Design review of a nanobody against a Bacteroidota hemerythrin-like protein

The starting design is a 112-residue nanobody that sits against a mostly helical face of its target, a hemerythrin-like domain-containing protein from Bacteroidota.

Target sequence: MENQTYNIATLHKEIVEWKELVLLVRDEIAIFEHQLGELLSSPQEMDVMQFAQHFESQFIRHKEVSDELFHDLKIADHNLKVILERNPEMESVEGLDHEELRDRVQTYEKLFNELKGNYRHFLAAALS

Starting nanobody: EVQLVESGGGLVQAGGSLRLSCVASGIGADFLFVAWYRQPPGNERDWVATIFEDLTKYADSVKGRFTVSRDNAKNTLYLQMNSLEPEDTATYYCWDVARKIWGQGTLVTVSS

Folding the sequences together gives this model.
């Protein structure tokens, strides 16, 4: 079994894609928060209100995680650019920190998709 | 179409327990977003508890004493009521939030 080494161009491409993913998630959360605002512009019974408040809290929490992850991706991107600037002939690096970031991004995307599915089911039921 | 039928109500002494059932029938019946309400004599309906997917929420007045559970195989929602107080006297209704359907209600009387 070989140590994981990575082409630097591949690492940079992944980090850019992950930054774009986080921005798309943030944009979707803004849409969901707007939809919740529209729902709550009319009086709602406590059965709906309790879960609308639950989703508002979940979106706030997820935005915080999004901002933390985006910050770390920016740092990783900067560090990679510094390495290339100082060692322009370097083509490969060992990617232990990169593997951790990939795991975080995969978990982040999975958890967001679960939240999104639950939220959409809630909204459809509340508006029916 | 979809119908909800509550049962399990009755007379109980303060401090006692009851378990209410709400059975759903009809095509497409499920208990993914369902609430318990209660209407004390001469008063408006009050929210008691709601289940949405795997999440439950309770009114402060019943938290810690009442528990909602669901048996999907039987299309049945349960309300376990413990440490009952005279103020819990009411007709209890289940409400399908998505379909906007009430059950017929089941009367609970808690005597002091």
């Amino acid at each position: 079994m070989e140590n994981q080494t990575y082409n630097i161009a591949t690492l940079h491409k992944e980090i850019v894609e992950w930054k774009e993913l986080v921005l798309l998630v943030r944009d979707e959360i803004a849409i969901f928060e707007h939809q919740l605002g529209e729902l709550l512009s009319s009086p709602q019974e406590m059965d709906v209100m309790q879960f609308a408040q639950h989703f508002e809290s979940q979106f706030i929490r997820h935005k915080e995680v999004s901002d933390e992850l985006f910050h770390d991706l920016k740092i990783a991107d900067h560090n990679l650019k510094v390495i290339l600037e100082r060692n322009p002939e370097m083509e490969s690096v060992e990617g232990l920190d990169h593997e951790e970031l990939r795991d975080r991004v995969q978990t982040y995307e999975k958890l967001f998709n679960e939240l999104k599915g639950n939220y959409r089911h809630f909204l459809a039921a509340a508006l029916s | 179409e979809v119908q909800l039928v509550e049962s399990g109500g009755g007379l109980v002494q303060a401090g006692g327990s009851l378990r209410l059932s709400c059975v759903a029938s009809g095509i497409g019946a499920d208990f993914l977003f369902v609430a318990w309400y209660r209407q004390p004599p001469g008063n408006e309906r009050d929210w008691v508890a709601t289940i949405f997917e795997d999440l439950t929420k309770y009114a402060d007045s019943v938290k810690g004493r009442f528990t909602v559970s669901r048996d999907n195989a039987k299309n049945t929602l349960y309300l376990q009521m413990n440490s009952l107080e005279p103020e819990d006297t009411a007709t209890y209704y289940c409400w399908d939030v998505a379909r906007k359907i009430w059950g017929q209600g089941t009367l609970v009387t808690v005597s002091s």

Numbering runs sequentially along each chain, without an antibody scheme. The nanobody's Y37 and W95 hydrogen-bond to target D47, while its W47, T50 and V97 pack nearby. CDR2 covers the target's aromatic F51, H54, F55, H121 and F122, and binder F33 and A98 reach target A125. All structures are computed, and every change in binding reflects how a structure prediction model rates that variant's interface, not a measurement.

Trial 1 combines L32Y in CDR1 with E53H in CDR2. Binder L32 has no consistent target contact, and E53 hydrogen-bonds to target H121. The modelled interface improves, and this variant becomes the current lead. Y32 lies against target H121 and A125, while H53 keeps the hydrogen bond. Binder F52 gains target N118, and F33 trades target V48 for F51. The tyrosine's added contact is a plausible cause, though neither substitution is isolated here.

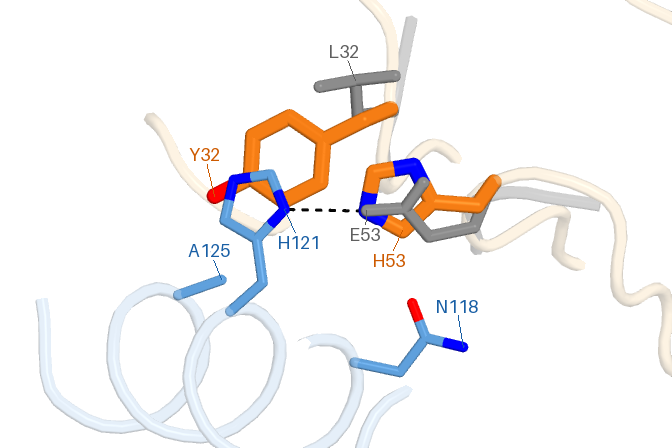
L32Y and E53H beside target N118, H121 and A125, with old side chains gray, new ones orange and target residues blue. Only one of the repeated predictions is pictured each time, with dashes for its possible hydrogen bonds; only those that persist from model to model count as bonds in the text.

Trial 2 makes L55R, replacing a CDR2 leucine that rests on target F51 and H54. The prediction is essentially level, so the leucine stays. Arginine touches the same two residues, and binder F33 picks up target D47. Arginine's long hydrocarbon stem can probably stand in for leucine here.

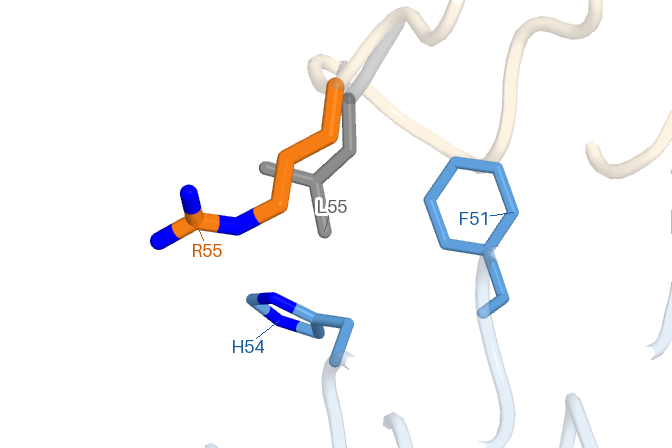
L55R next to target F51 and H54.

Trial 3 pairs Y32N with K57N. Binder Y32 contacts target H121 and A125, and K57, in CDR2, lies along target Q50 and F51. The variant comes out far behind in the prediction. It has no reliable bound arrangement, so its contacts cannot be read. Shortening both side chains may remove too much packing.

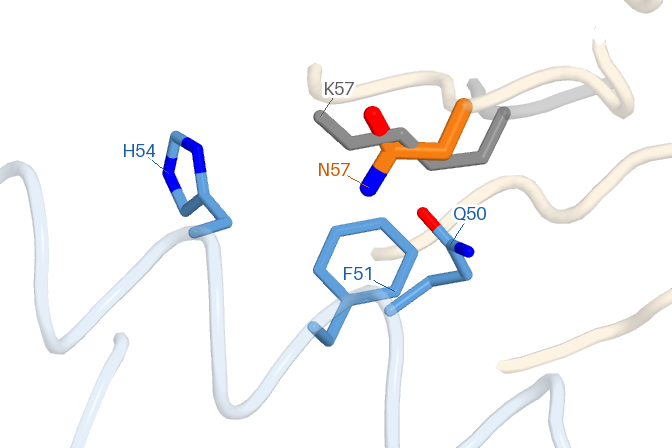
K57N with target Q50, F51 and H54.

Trial 4 takes away the same two side chains, this time through Y32N and K57T. The predicted effect is strongly negative, again without a dependable placement. The shared loss of tyrosine is a suspect, but both trials also shorten the lysine, so the cause is unresolved.

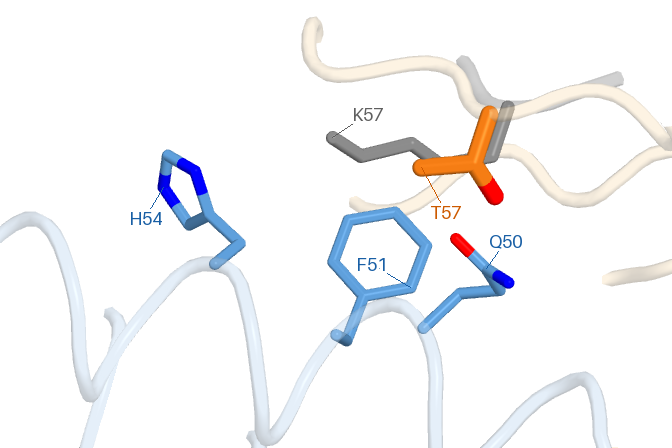
K57T with target Q50, F51 and H54.

Trial 5 tries T56F, at a CDR2 threonine that only grazes target F51. The modelled interface holds steady, and the current lead is retained. Phenylalanine comes no more into contact than threonine, suggesting that this position is poorly placed to use extra bulk.

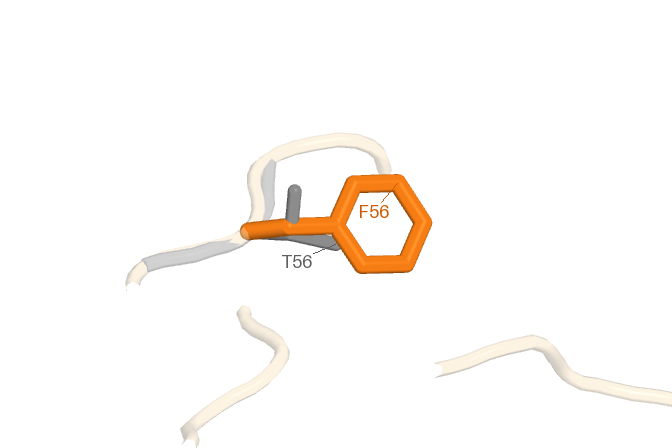
T56F, with no target residue near enough to draw.

Trial 6 introduces F52L in CDR2, where the phenylalanine meets target F51, F55, N118, H121 and F122. The variant comes out ahead in the prediction and becomes the current lead. Leucine keeps only the three target phenylalanines, while binder Y32 gains a hydrogen bond to the backbone of target H121. A smaller hydrophobic group may fit this aromatic cluster more comfortably and let the tyrosine settle.

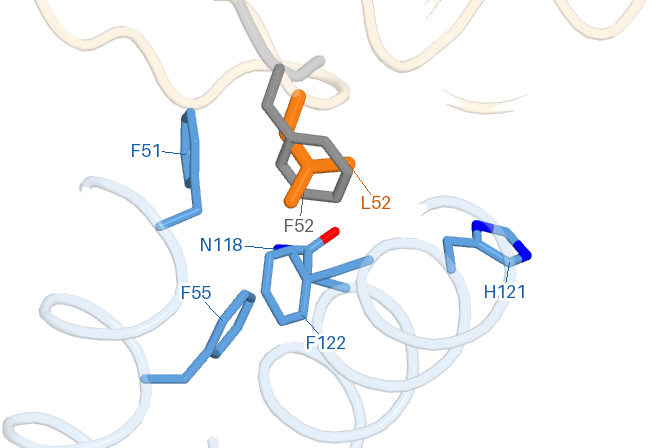
F52L among target F51, F55, N118, H121 and F122.

Trial 7 tests Y32H, replacing the tyrosine that now bonds to the target's H121 backbone and packs against H121 and A125. The modelled interface deteriorates sharply. Histidine still touches H121 but loses both the bond and A125. An aromatic ring alone seems insufficient without tyrosine's reach and hydroxyl.

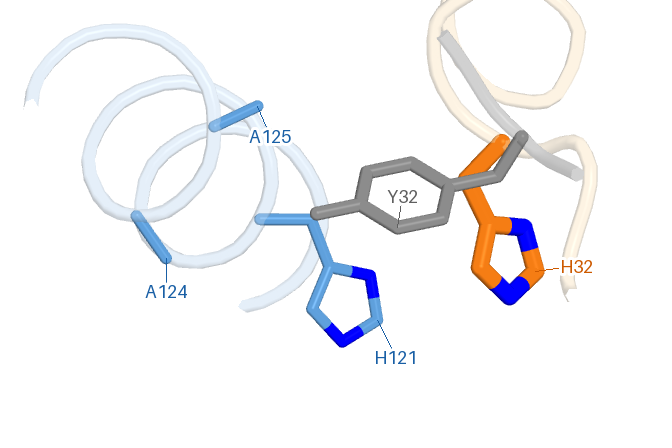
Y32H near target H121, A124 and A125.

Trial 8, Y32L, returns that same tyrosine to the starting leucine. The prediction puts it far behind the current lead. Leucine touches only target H121 and cannot form a side-chain hydrogen bond, and binder V97 loses target D47. Hydrophobicity alone apparently cannot replace tyrosine either.

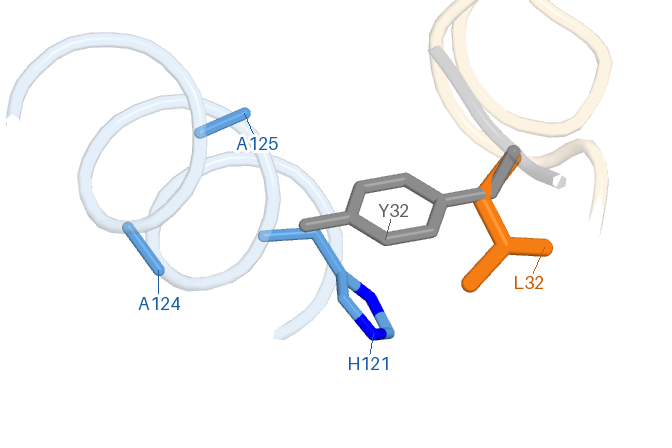
Y32L near target H121, A124 and A125.

Trial 9 makes H53L, at a histidine that contacts target N118 and H121 and hydrogen-bonds to the latter. The predicted effect is positive, making this the current lead. Leucine keeps both contacts without the bond, and binder F33 regains target V48. Binder A98 and K100 also lose hydrogen bonds, to target S128 and the A125 backbone respectively. Nonpolar packing may suit position 53 better than a polar interaction that has to compete with water.

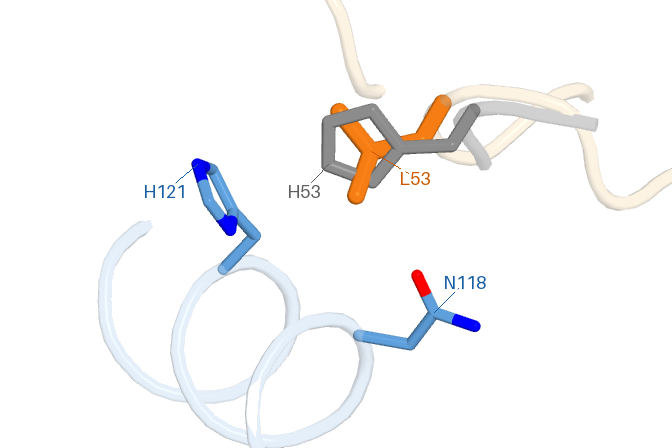
H53L against target N118 and H121.

Trial 10 applies K57Q to the lysine, which now spans target Q50, F51 and H54. The prediction hardly moves, and lysine is kept. Glutamine holds Q50 and F51 but lets go of H54, so neither that contact nor the positive charge appears essential.

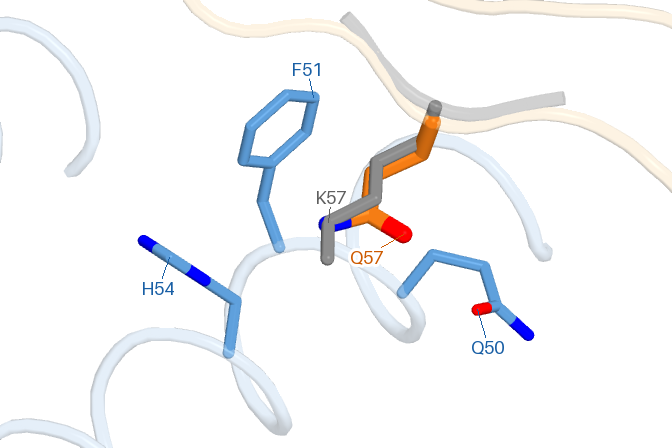
K57Q alongside target Q50, F51 and H54.

Trial 11 is L52R, at the leucine now surrounded by target F51, F55, H121 and F122. The modelled interface deteriorates severely, and no trustworthy complex emerges. Burying a long, charged side chain in this hydrophobic cluster is probably too costly.

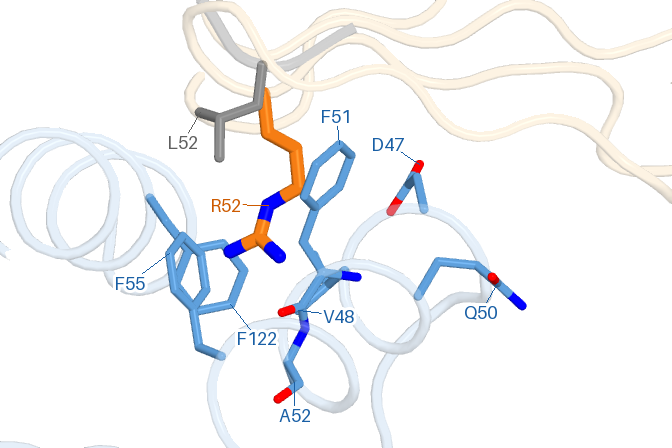
L52R laid onto the earlier design's pose, with target residues including F51, F55 and F122.

Trial 12 brings A98L to CDR3, where the alanine sits against target A125. The predicted effect is heavily negative. The binder cannot be placed with confidence, leaving no contacts to explain the result. Leucine may be hard to accommodate with the neighbouring side chains as they are.

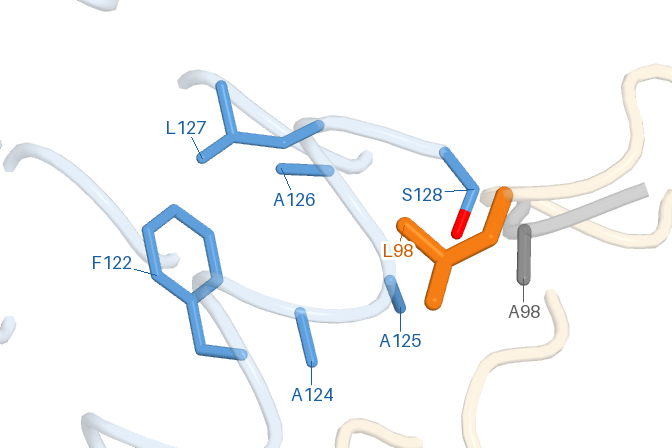
A98L laid onto the earlier design's pose, near target F122 and A124 through S128.

Trial 13 joins Y32Q with L53F. Binder Y32 supplies the bond to the target's H121 backbone and packing on H121 and A125, while L53 touches target N118 and H121. The pair falls far behind in the prediction. Phenylalanine preserves the leucine's contacts, but glutamine keeps only the H121 packing. Binder A98 and K100 recover their hydrogen bonds, and F33 loses target V48. The pattern resembles the other tyrosine replacements, although L53F may also contribute.

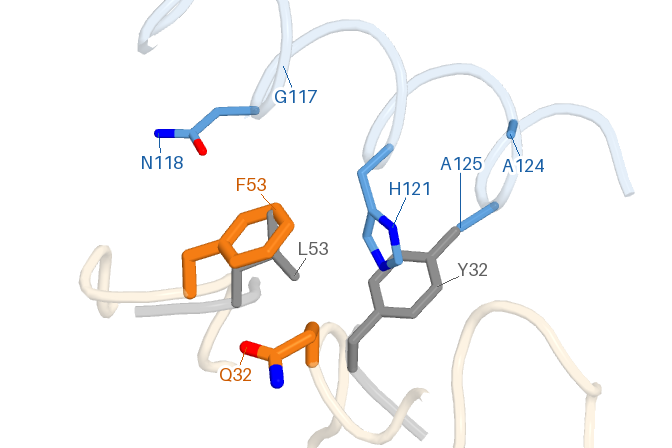
Y32Q and L53F around target N118, H121, A124 and A125.

Trial 14 substitutes T50Y, at a CDR2 threonine tucked against target D47 and F51. The modelled interface deteriorates greatly, with no credible docking. There is probably no room for a large ring so close to the binder's hydrogen bonds with target D47.

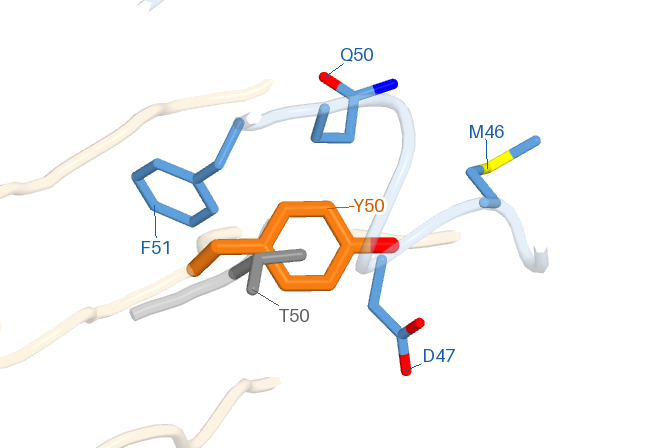
T50Y with target M46, D47, Q50 and F51.

Trial 15 reverses a CDR3 charge with K100E, where the lysine just brushes target A125, A126 and S128. The predicted effect is strongly negative. Glutamate skims only S128, and binder F33 loses target V48. These small shifts do not explain so large a drop. Repulsion from the target's chain end at S128 is one possibility.

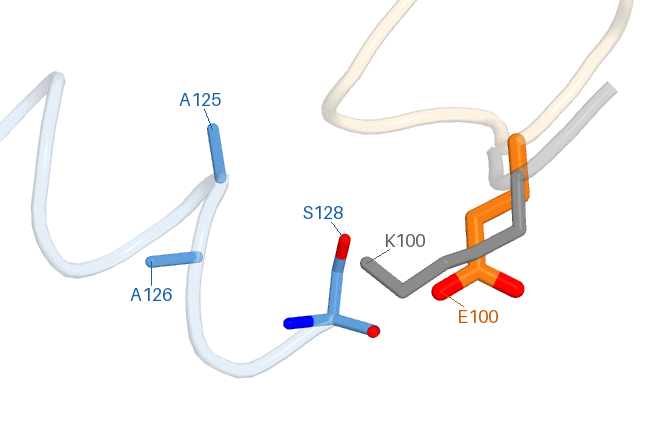
K100E near target A125, A126 and S128.

Trial 16 combines F33M with A98L. Binder F33, in CDR1, contacts target V48, F51, F122 and A125, and A98 touches target A125. The variant comes out behind in the prediction, though less so than A98L alone. Methionine loses V48, while L98 keeps A125 and bonds to target S128 through its backbone. Binder V97 gains target A125, but Y32 loses its hydrogen bond. Flexible methionine may make room for the leucine, at some cost to the surrounding fit.

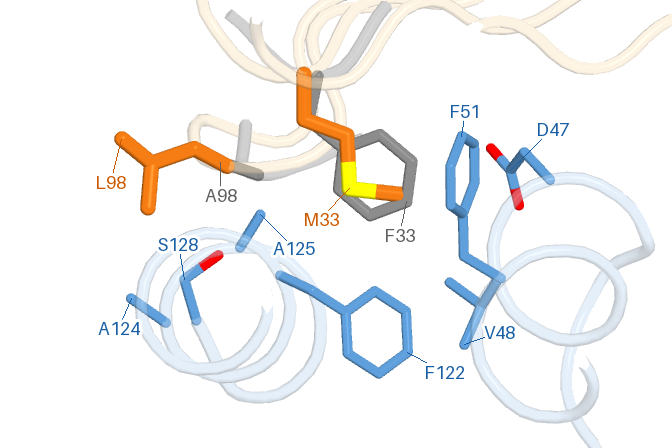
F33M and A98L with target residues including V48, F51, F122, A125 and S128.

The best design is the lead from trial 9, which differs from the start by L32Y, F52L and E53L. Its interface is predicted with confidence and comes out far ahead of the starting one.

Final nanobody: EVQLVESGGGLVQAGGSLRLSCVASGIGADFYFVAWYRQPPGNERDWVATILLDLTKYADSVKGRFTVSRDNAKNTLYLQMNSLEPEDTATYYCWDVARKIWGQGTLVTVSS

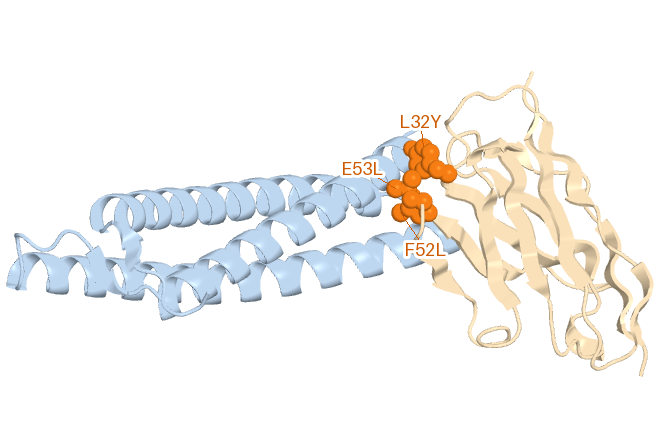
The final complex, with the target pale blue, the binder pale orange and the side chains that differ from the start as orange spheres.

Against this target, the predictions favor tyrosine at binder position 32, reaching target A125 and bonding to the H121 backbone. They prefer leucine to phenylalanine at 52, within the target's F51, F55 and F122 cluster, and leucine to histidine at 53, against target N118 and H121. Binder F33 bridges the two helical stretches, and Y37 and W95 hydrogen-bond to target D47, although these two were never varied. Binder positions 55, 56 and 57 tolerate the single substitutions tried, without predicted gain. The predictions argue against replacing the binder's Y32, burying arginine at 52, adding bulk at 50 or 98, and putting glutamate in place of K100.